User: The target is a bacterial transposase DDE domain-containing protein: MKKTRFVSSDPELQLRGRLVRSLGALRKMLPGSFVERRRRCGRPNCRCADGQHLHSQYQLSVLAEGKLKTYNVPAAQAELVRHRVGLHRRFEKAAAMISALNLRRWLRQSKPREQ
The starting nanobody, numbered sequentially rather than by an antibody scheme: QVKLQQSGGGLVQPGGSLRLSCAASESISGLYMMGWYRQAPGNQRELVATIFSNGGTIYADSVKGRFTISRDNAKNTVYLQMNNLEPGDTAVYYCNLFIVRRGNIIADYWGQGTQVTVSS

Structure prediction before any mutation:
């Protein structure tokens, strides 16, 4: 016998379920903001000194307990860190949509008065 | 504010077809769902079909195989092709756009509604 997942007959709950299941792929999220800056290194004999061959510098900035902390990101890790910060953005949006969908359903069923 | 303009609908005999359209007043980016709910008199509004921002679709069981939702991003428009219509499909159909905006603000827009009547 095949083991099948129970699927809600309510399509709105199926949509919520799809959103919830997508959260597992976001588990490696990183907080904060990822920034790329193009800079001269300051050495007079480097190619970047002419302003045409700038170096990339990568930073991750995290707000923790009201304090901004900024980290240098090695170039070899830049795309991974950028991706993982993007996962956090996806998580925030999915959570917002799940909770708003629940609010829509609660309002429809309970019909509470708005103040 | 996004406005949703619906078109289509009307009276059709059982077994007939209709196509509903819903055009958004601006292009939509980010995480969203766009599609249709329907409401018959005395019933709660129920989801019929929706298309997710990544192209995934969900249908109510009662319309699977008969209805198809599609999207034209150049026109900011979604379409609902309704085939093999039954009297039970009679309802007011409302377009819905459910979207996460900047700062995780949720916006929930509804079209004006269009009547679909399936009657012999």
């Amino acid at each position: 016998m095949k083991k099948t997942r129970f699927v809600s007959s309510d399509p709105e709950l199926q949509l919520r379920g799809r959103l919830v299941r997508s959260l597992g792929a976001l588990r490696k999220m990183l907080p904060g903001s990822f920034v790329e800056r193009r800079r001269r290194c300051g050495r007079p004999n480097c190619r970047c000194a002419d302003g045409q061959h700038l170096h990339s510098q990568y930073q991750l900035s995290v707000l923790a307990e009201g304090k901004l902390k900024t980290y240098n990101v090695p170039a070899a890790q830049a795309e991974l860190v950028r991706h993982r910060v993007g996962l956090h953005r996806r998580f925030e949006k999915a959570a917002a949509m799940i909770s708003a969908l629940n609010l829509r359903r609660w309002l429809r069923q309970s019909k509470p008065r708005e103040q | 504010q996004v406005k949703l303009q619906q078109s289509g609908g009307g009276l059709v005999q059982p077994g007939g077809s209709l196509r509903l359209s819903c055009a958004a007043s601006e292009s939509i980016s980010g995480l969203y769902m766009m599609g249709w709910y329907r409401q018959a008199p005395g019933n709660q509004r129920e989801l019929v079909a929706t298309i997710f921002s990544n192209g995934g679709t969900i249908y109510a069981d009662s319309v699977k195989g008969r209805f198809t939702i599609s999207r034209d991003n150049a026109k900011n428009t979604v379409y609902l092709q309704m085939n093999n219509l039954e009297p039970g499909d009679t309802a007011v159909y409302y377009c819905n756009l459910f979207i996460v905006r900047r700062g995780n603000i949720i916006a929930d827009y509804w079209g004006q509604g269009t009547q679909v009547t399936v009657s012999s």

Advisor: All structures and binding effects here are computed predictions, not measurements.

User: Good or bad for binding: Asn104Leu in the binder's CDR3?

Advisor: Predicted to be neither. Neither amide nor hydrocarbon here yields a reliable binding pose, so there are no contacts to compare. The start remains the reference, the best design so far.

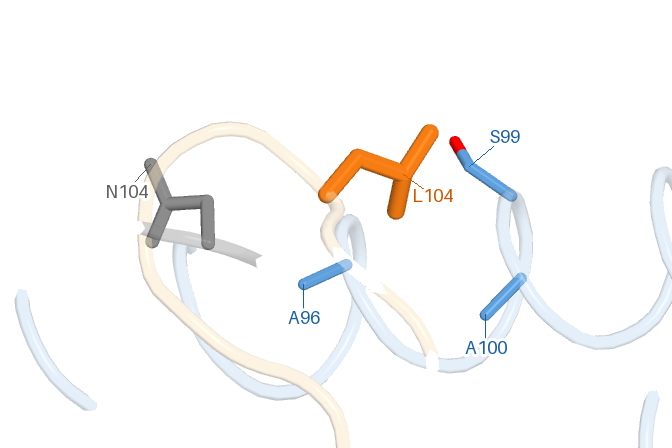
Asn104Leu near target Ala96, Ser99 and Ala100, with the old binder overlaid on the new pose (old side chain gray, new orange, target blue). The close-ups each come from a single predicted structure, whose polar contacts are dashed; the text counts only contacts that most of the models share.

User: I'm thinking about Val100Leu, also in CDR3. Worth it?

Advisor: Probably not; binding is predicted to fall. The side chain grows by one carbon, but without a trustworthy pose the cause is unclear.

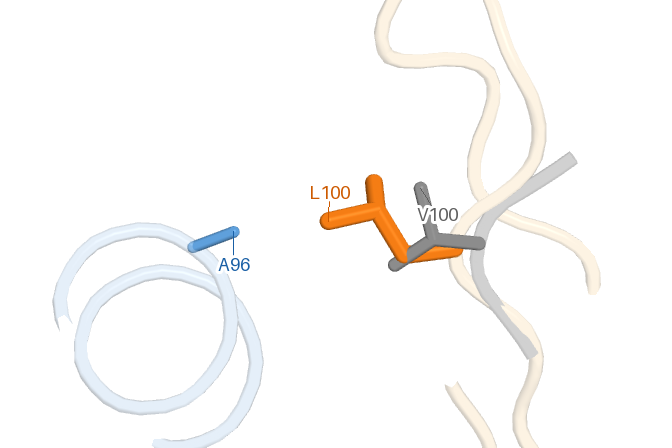
Val100Leu near target Ala96, with the old binder overlaid on the new pose.

User: How is binding affected by Val100Asp?

Advisor: It isn't, really, in the predictions. Adding a negative charge leaves the binder's placement uncertain.

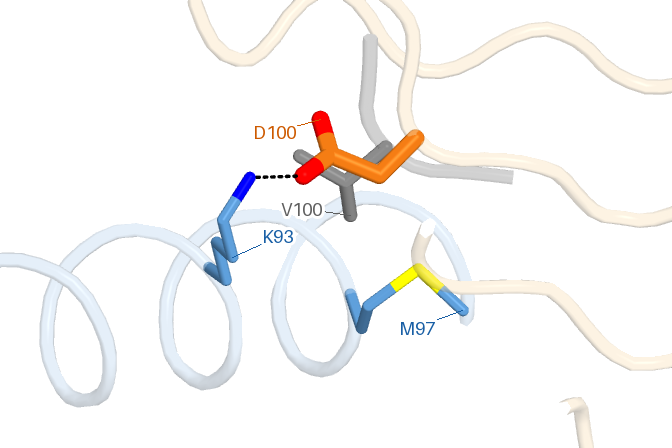
Val100Asp with target Lys93 and Met97.

User: Would Tyr59Met in CDR2, with Asn96Gln and Ile106Leu in CDR3, outcompete the reference?

Advisor: No, it is predicted to lose. No dependable pose emerges, and the three effects cannot be separated.

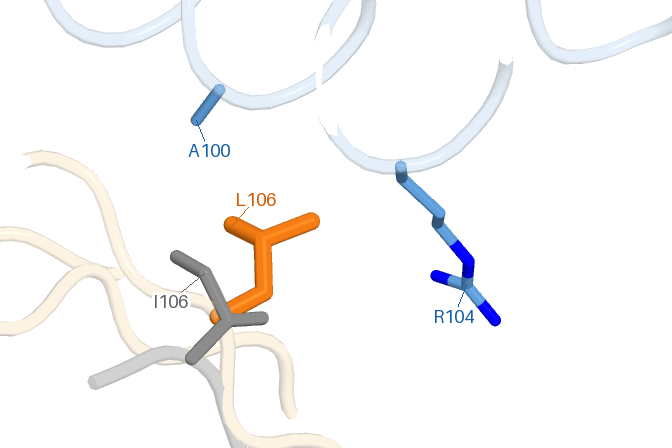
Ile106Leu near target Ala100 and Arg104, with the old binder overlaid on the new pose.

User: Does binding get worse or better with Tyr59Trp alone?

Advisor: Worse, the predictions say. The larger ring brings no settled pose to explain why. The starting design is still the reference.

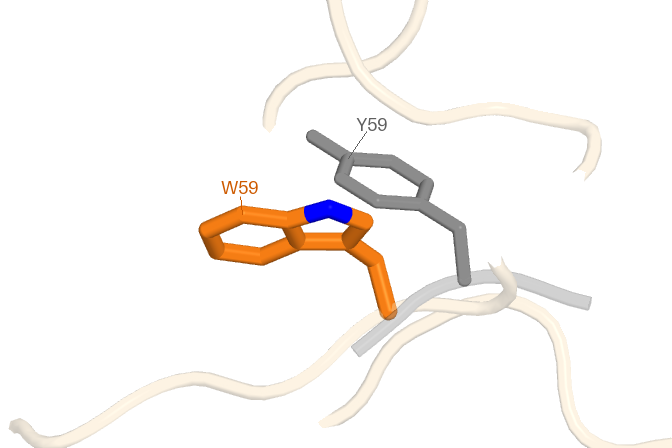
Tyr59Trp, with no target residue close enough to draw.

User: Good or bad: Phe98Leu with Ile99Tyr, in CDR3?

Advisor: Good, as modelled. A credible pose now appears, with binder Leu98 against Met97, Ala100 and Leu101 on a target helix. Binder Tyr99 makes no lasting contact. Leucine plausibly fits this nonpolar patch better than a rigid ring, though this pair alone cannot establish that. Both edits enter the reference.

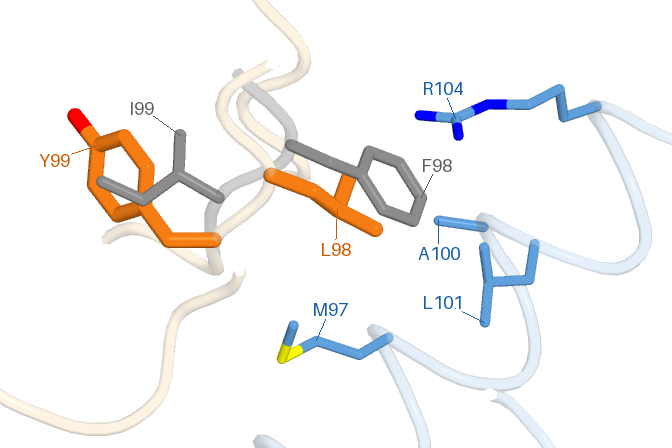
Phe98Leu and Ile99Tyr with target Met97, Ala100, Leu101 and Arg104.

User: Is Leu98Glu worth trying?

Advisor: Probably not; predicted binding falls sharply. Leucine's packing against target Met97, Ala100 and Leu101 gives way to an uncertain pose. Burying a carboxylate among those nonpolar side chains is probably costly.

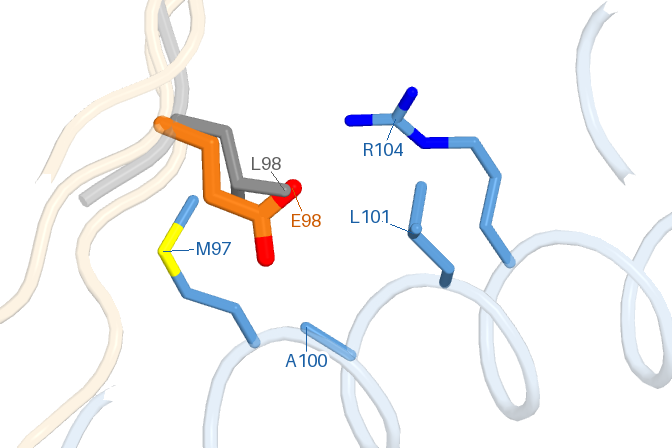
Leu98Glu overlaid on the earlier pose, with target Met97, Ala100, Leu101 and Arg104.

User: What do Thr50Leu in CDR2 and Asp108Pro in CDR3 do to binding?

Advisor: They greatly weaken it in the predictions. In the reference, binder Thr50 rests against target Leu15, and binder Asp108 forms a salt bridge with target Arg104. The candidate has no reliable pose. Proline cannot supply that charge pair, but the bulkier leucine could also be responsible.

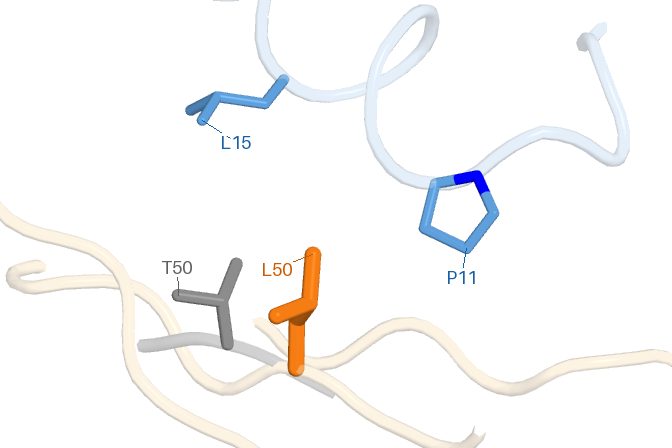
Thr50Leu with target Pro11 and Leu15.

User: Would Gly56Tyr in CDR2, with Asn104Lys and Asp108Glu, outcompete the reference?

Advisor: No, it is expected to lose badly. Binder Gly56 and Asn104 only graze target Arg18 and Glu92, respectively, while Asp108 pairs with target Arg104. After the edits, the pose becomes uncertain. Glutamate keeps the charge but reaches farther, so geometry may matter, although either other edit could be the cause.

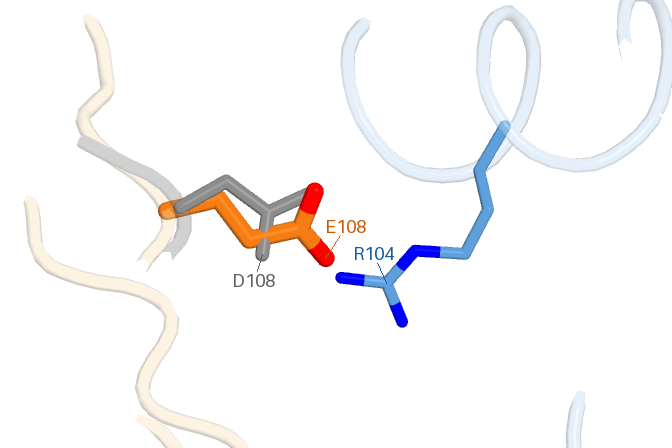
Asp108Glu overlaid on the earlier pose, with target Arg104.

User: Worse or better with Ile58Val in CDR2?

Advisor: Better, by prediction. Valine touches the same target residues as isoleucine: Pro11, Gln14, Leu15 and Arg18. The smaller side chain may sit more comfortably against this helix, but the contacts themselves don't explain the gain. The reference takes Val58.

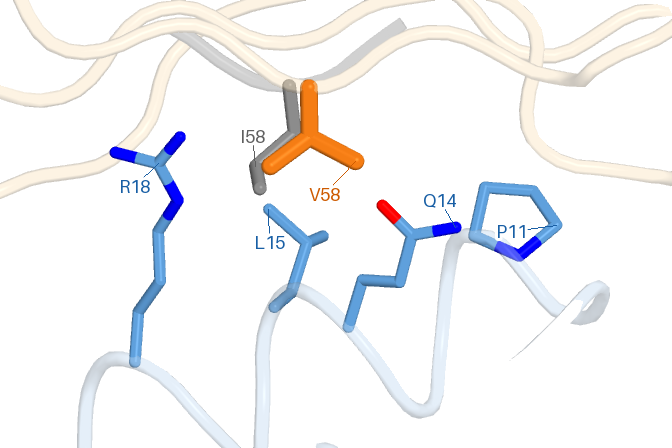
Ile58Val with target Pro11, Gln14, Leu15 and Arg18.

User: Good or bad: Leu98Tyr?

Advisor: Bad, as computed. Tyrosine hydrogen-bonds to the backbone of target Ala100 and Leu101 and packs against both and Arg104, but gives up leucine's contact with Met97. Binder framework residues Gln44 and Trp110 also lose target Arg108 and Arg104, respectively. The new hydrogen bonds apparently don't repay the lost packing.

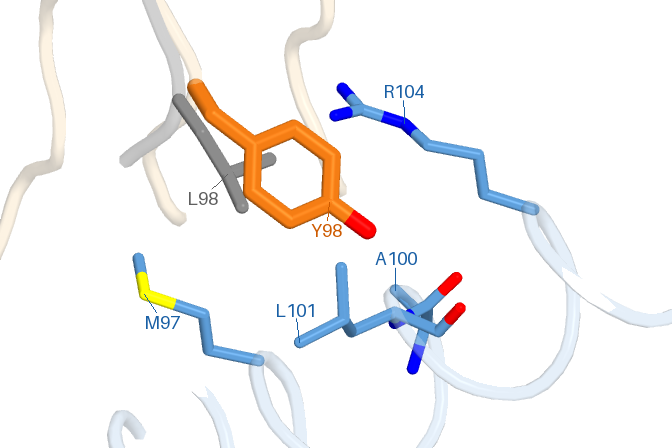
Leu98Tyr with target Met97, Ala100, Leu101 and Arg104.

User: How about Tyr99Ile, restoring the starting residue? Worth it?

Advisor: Probably, yes; a gain is predicted. Tyrosine only brushes target Met97, and isoleucine has no consistent contact, so the effect looks indirect. The pose shifts: binder Phe52 gains target Met97, while binder Leu31, Gln44 and Thr50 lose target Ala94, Arg108 and Leu15, respectively. Ile99 returns to the reference, which suggests that Phe98Leu drives the earlier paired gain.

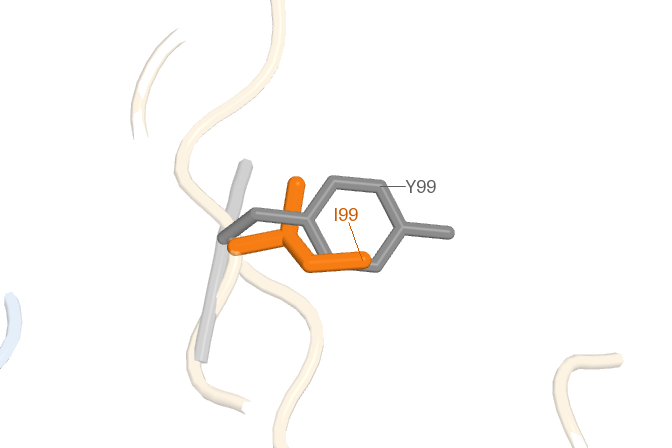
Tyr99Ile, with the old binder overlaid on the new pose and no target residue close enough to draw.

User: How is binding affected by Met33Leu in CDR1, with Leu98Phe and Ile106Pro?

Advisor: Very negatively, in the model. Binder Leu33 keeps methionine's contacts with target Leu15 and Met97. Phe98 adds target Met97 and Arg104 to Ala100 and Leu101, and Pro106 adds target Ala96 to Ala100. Other contacts are traded, and nothing clearly explains the drop. The ring may fit poorly, or proline may constrain CDR3.

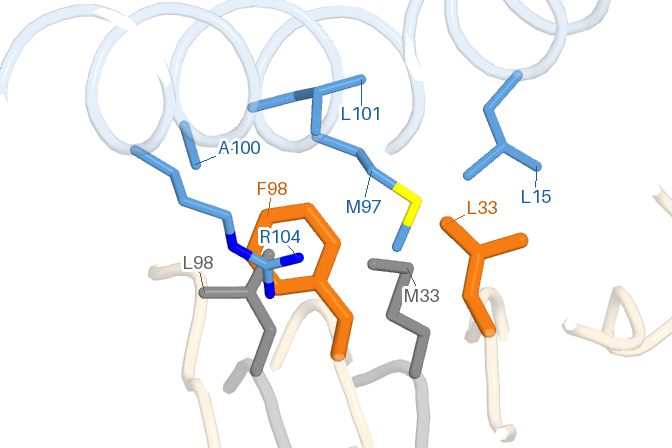
Leu98Phe and Met33Leu with target Leu15, Met97, Ala100, Leu101 and Arg104.

User: Would Met33Leu, with Arg101Leu and Ile105Arg in CDR3, outcompete the reference?

Advisor: Yes, it is predicted to. Binder Leu33 holds target Leu15 and Met97 and now reaches target Leu101, linking the nonpolar faces of two helices. Binder positions 101 and 105 have no stable contact before or after. Binder Tyr37, Gln44 and Thr50 gain packing on target Arg104, Arg108 and Leu15, respectively, while Phe52, Ala60 and Val100 each lose a contact. No single edit can take the credit, and all three join the reference.

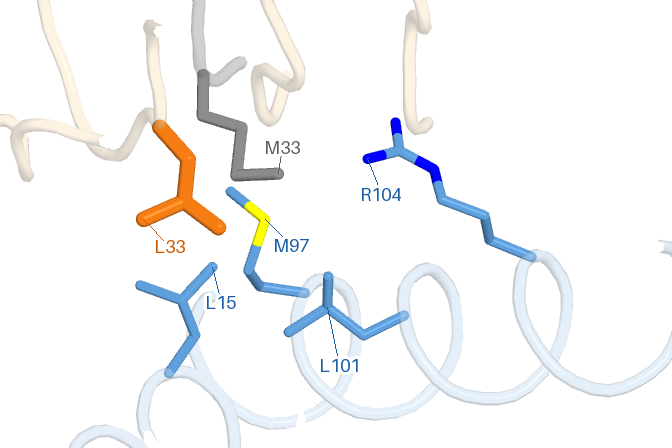
Met33Leu with target Leu15, Met97, Leu101 and Arg104.

User: Worse or better with Tyr32Leu and Leu33Tyr in CDR1, plus Leu98Phe?

Advisor: Much worse, by prediction. The pose shifts, and binder position 32 swaps a faint touch on target Met97 for one on Ala100. Tyr33 hydrogen-bonds to target Glu12 and Arg104 and keeps Leu101, but loses Leu15 and Met97. Phe98 leaves the nonpolar patch for target Arg104, and binder Leu31 loses target Lys93 and Met97. The two new rings may be too bulky for the space the leucines fill.

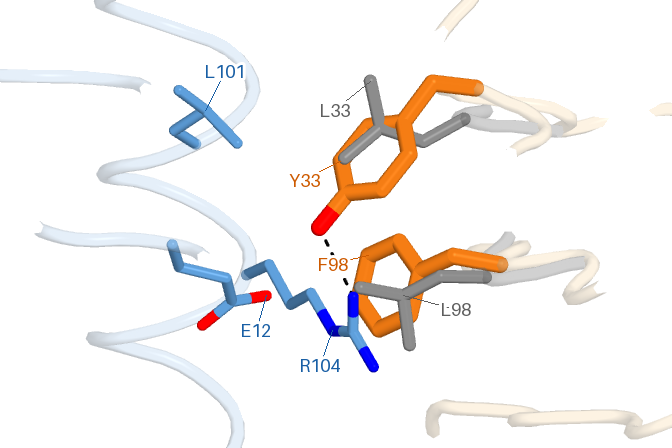
Leu33Tyr and Leu98Phe with target Glu12, Leu101 and Arg104, with the old binder overlaid on the new pose.

User: Good or bad: Leu98Lys with Asp108Ser?

Advisor: Very bad, as modelled, and no convincing pose remains. Lysine brings a charge to the spot facing target Met97, Ala100 and Leu101, while serine cannot form the salt bridge with target Arg104. Either could account for the loss.

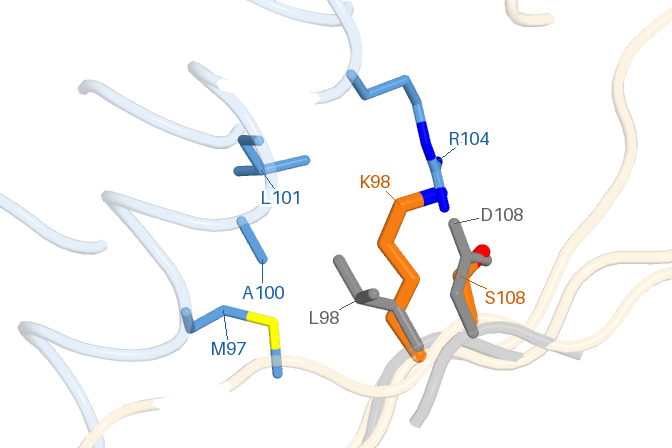
Leu98Lys and Asp108Ser overlaid on the earlier pose, with target Met97, Ala100, Leu101 and Arg104.

User: Is Phe52Leu in CDR2, with Leu98Pro, worth it?

Advisor: Probably not; a large fall is predicted. Binder Phe52 covers target Leu15, Arg18 and Leu19, whereas leucine reaches only Arg18. Pro98 keeps target Met97 but loses Ala100 and Leu101. Binder Leu31 and Leu33 also lose packing, and new contacts from Tyr32 and Ala60 apparently cannot compensate. Both replacements seem too small for their patches.

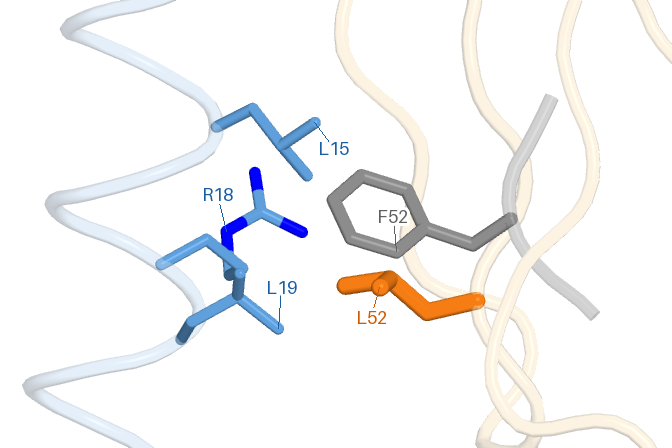
Phe52Leu with target Leu15, Arg18 and Leu19.

User: Which design comes out best overall?

Advisor: The one carrying Met33Leu, Ile58Val, Phe98Leu, Arg101Leu and Ile105Arg. It is predicted to bind far better than the start, with a well-defined interface.

Its sequence is: QVKLQQSGGGLVQPGGSLRLSCAASESISGLYLMGWYRQAPGNQRELVATIFSNGGTVYADSVKGRFTISRDNAKNTVYLQMNNLEPGDTAVYYCNLLIVLRGNRIADYWGQGTQVTVSS

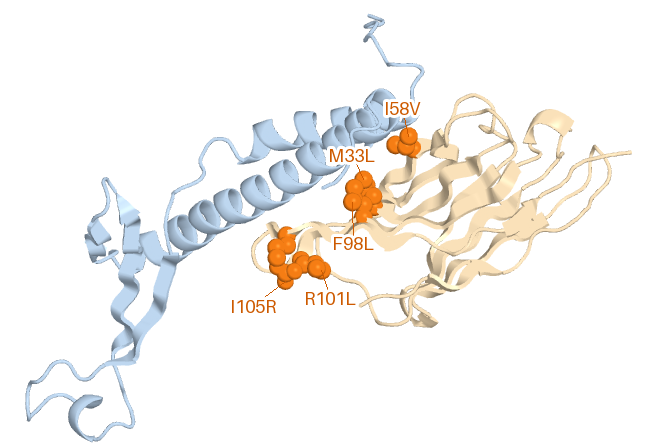
The final complex, with the target pale blue, the binder pale orange and side chains that differ from the start as orange spheres.

User: What does this target want from a binder?

Advisor: The predictions favor close nonpolar packing across two helices, with polar contacts alongside. Leucine at binder position 98 covers target Met97, Ala100 and Leu101, and leucine at 33 spans target Leu15, Met97 and Leu101. Around target Leu15, the favored design uses a small valine at 58, an aromatic ring at 52, and Leu47 and Thr50. Binder Leu31, Val100 and Ile106 extend the packing along the other helix.

Target Arg104 is the polar hub, forming a salt bridge with binder Asp108, hydrogen-bonding to Tyr37 and Asn96, and packing against Trp110. Every candidate replacing Asp108 fares far worse in the predictions, though each carries other edits.

The predictions disfavor glutamate or tyrosine at binder position 98 and, less certainly because edits are combined, phenylalanine, lysine or proline there, tyrosine at 33 and leucine at 52. Extra hydrogen bonds are not expected to help when they cost the nonpolar fit.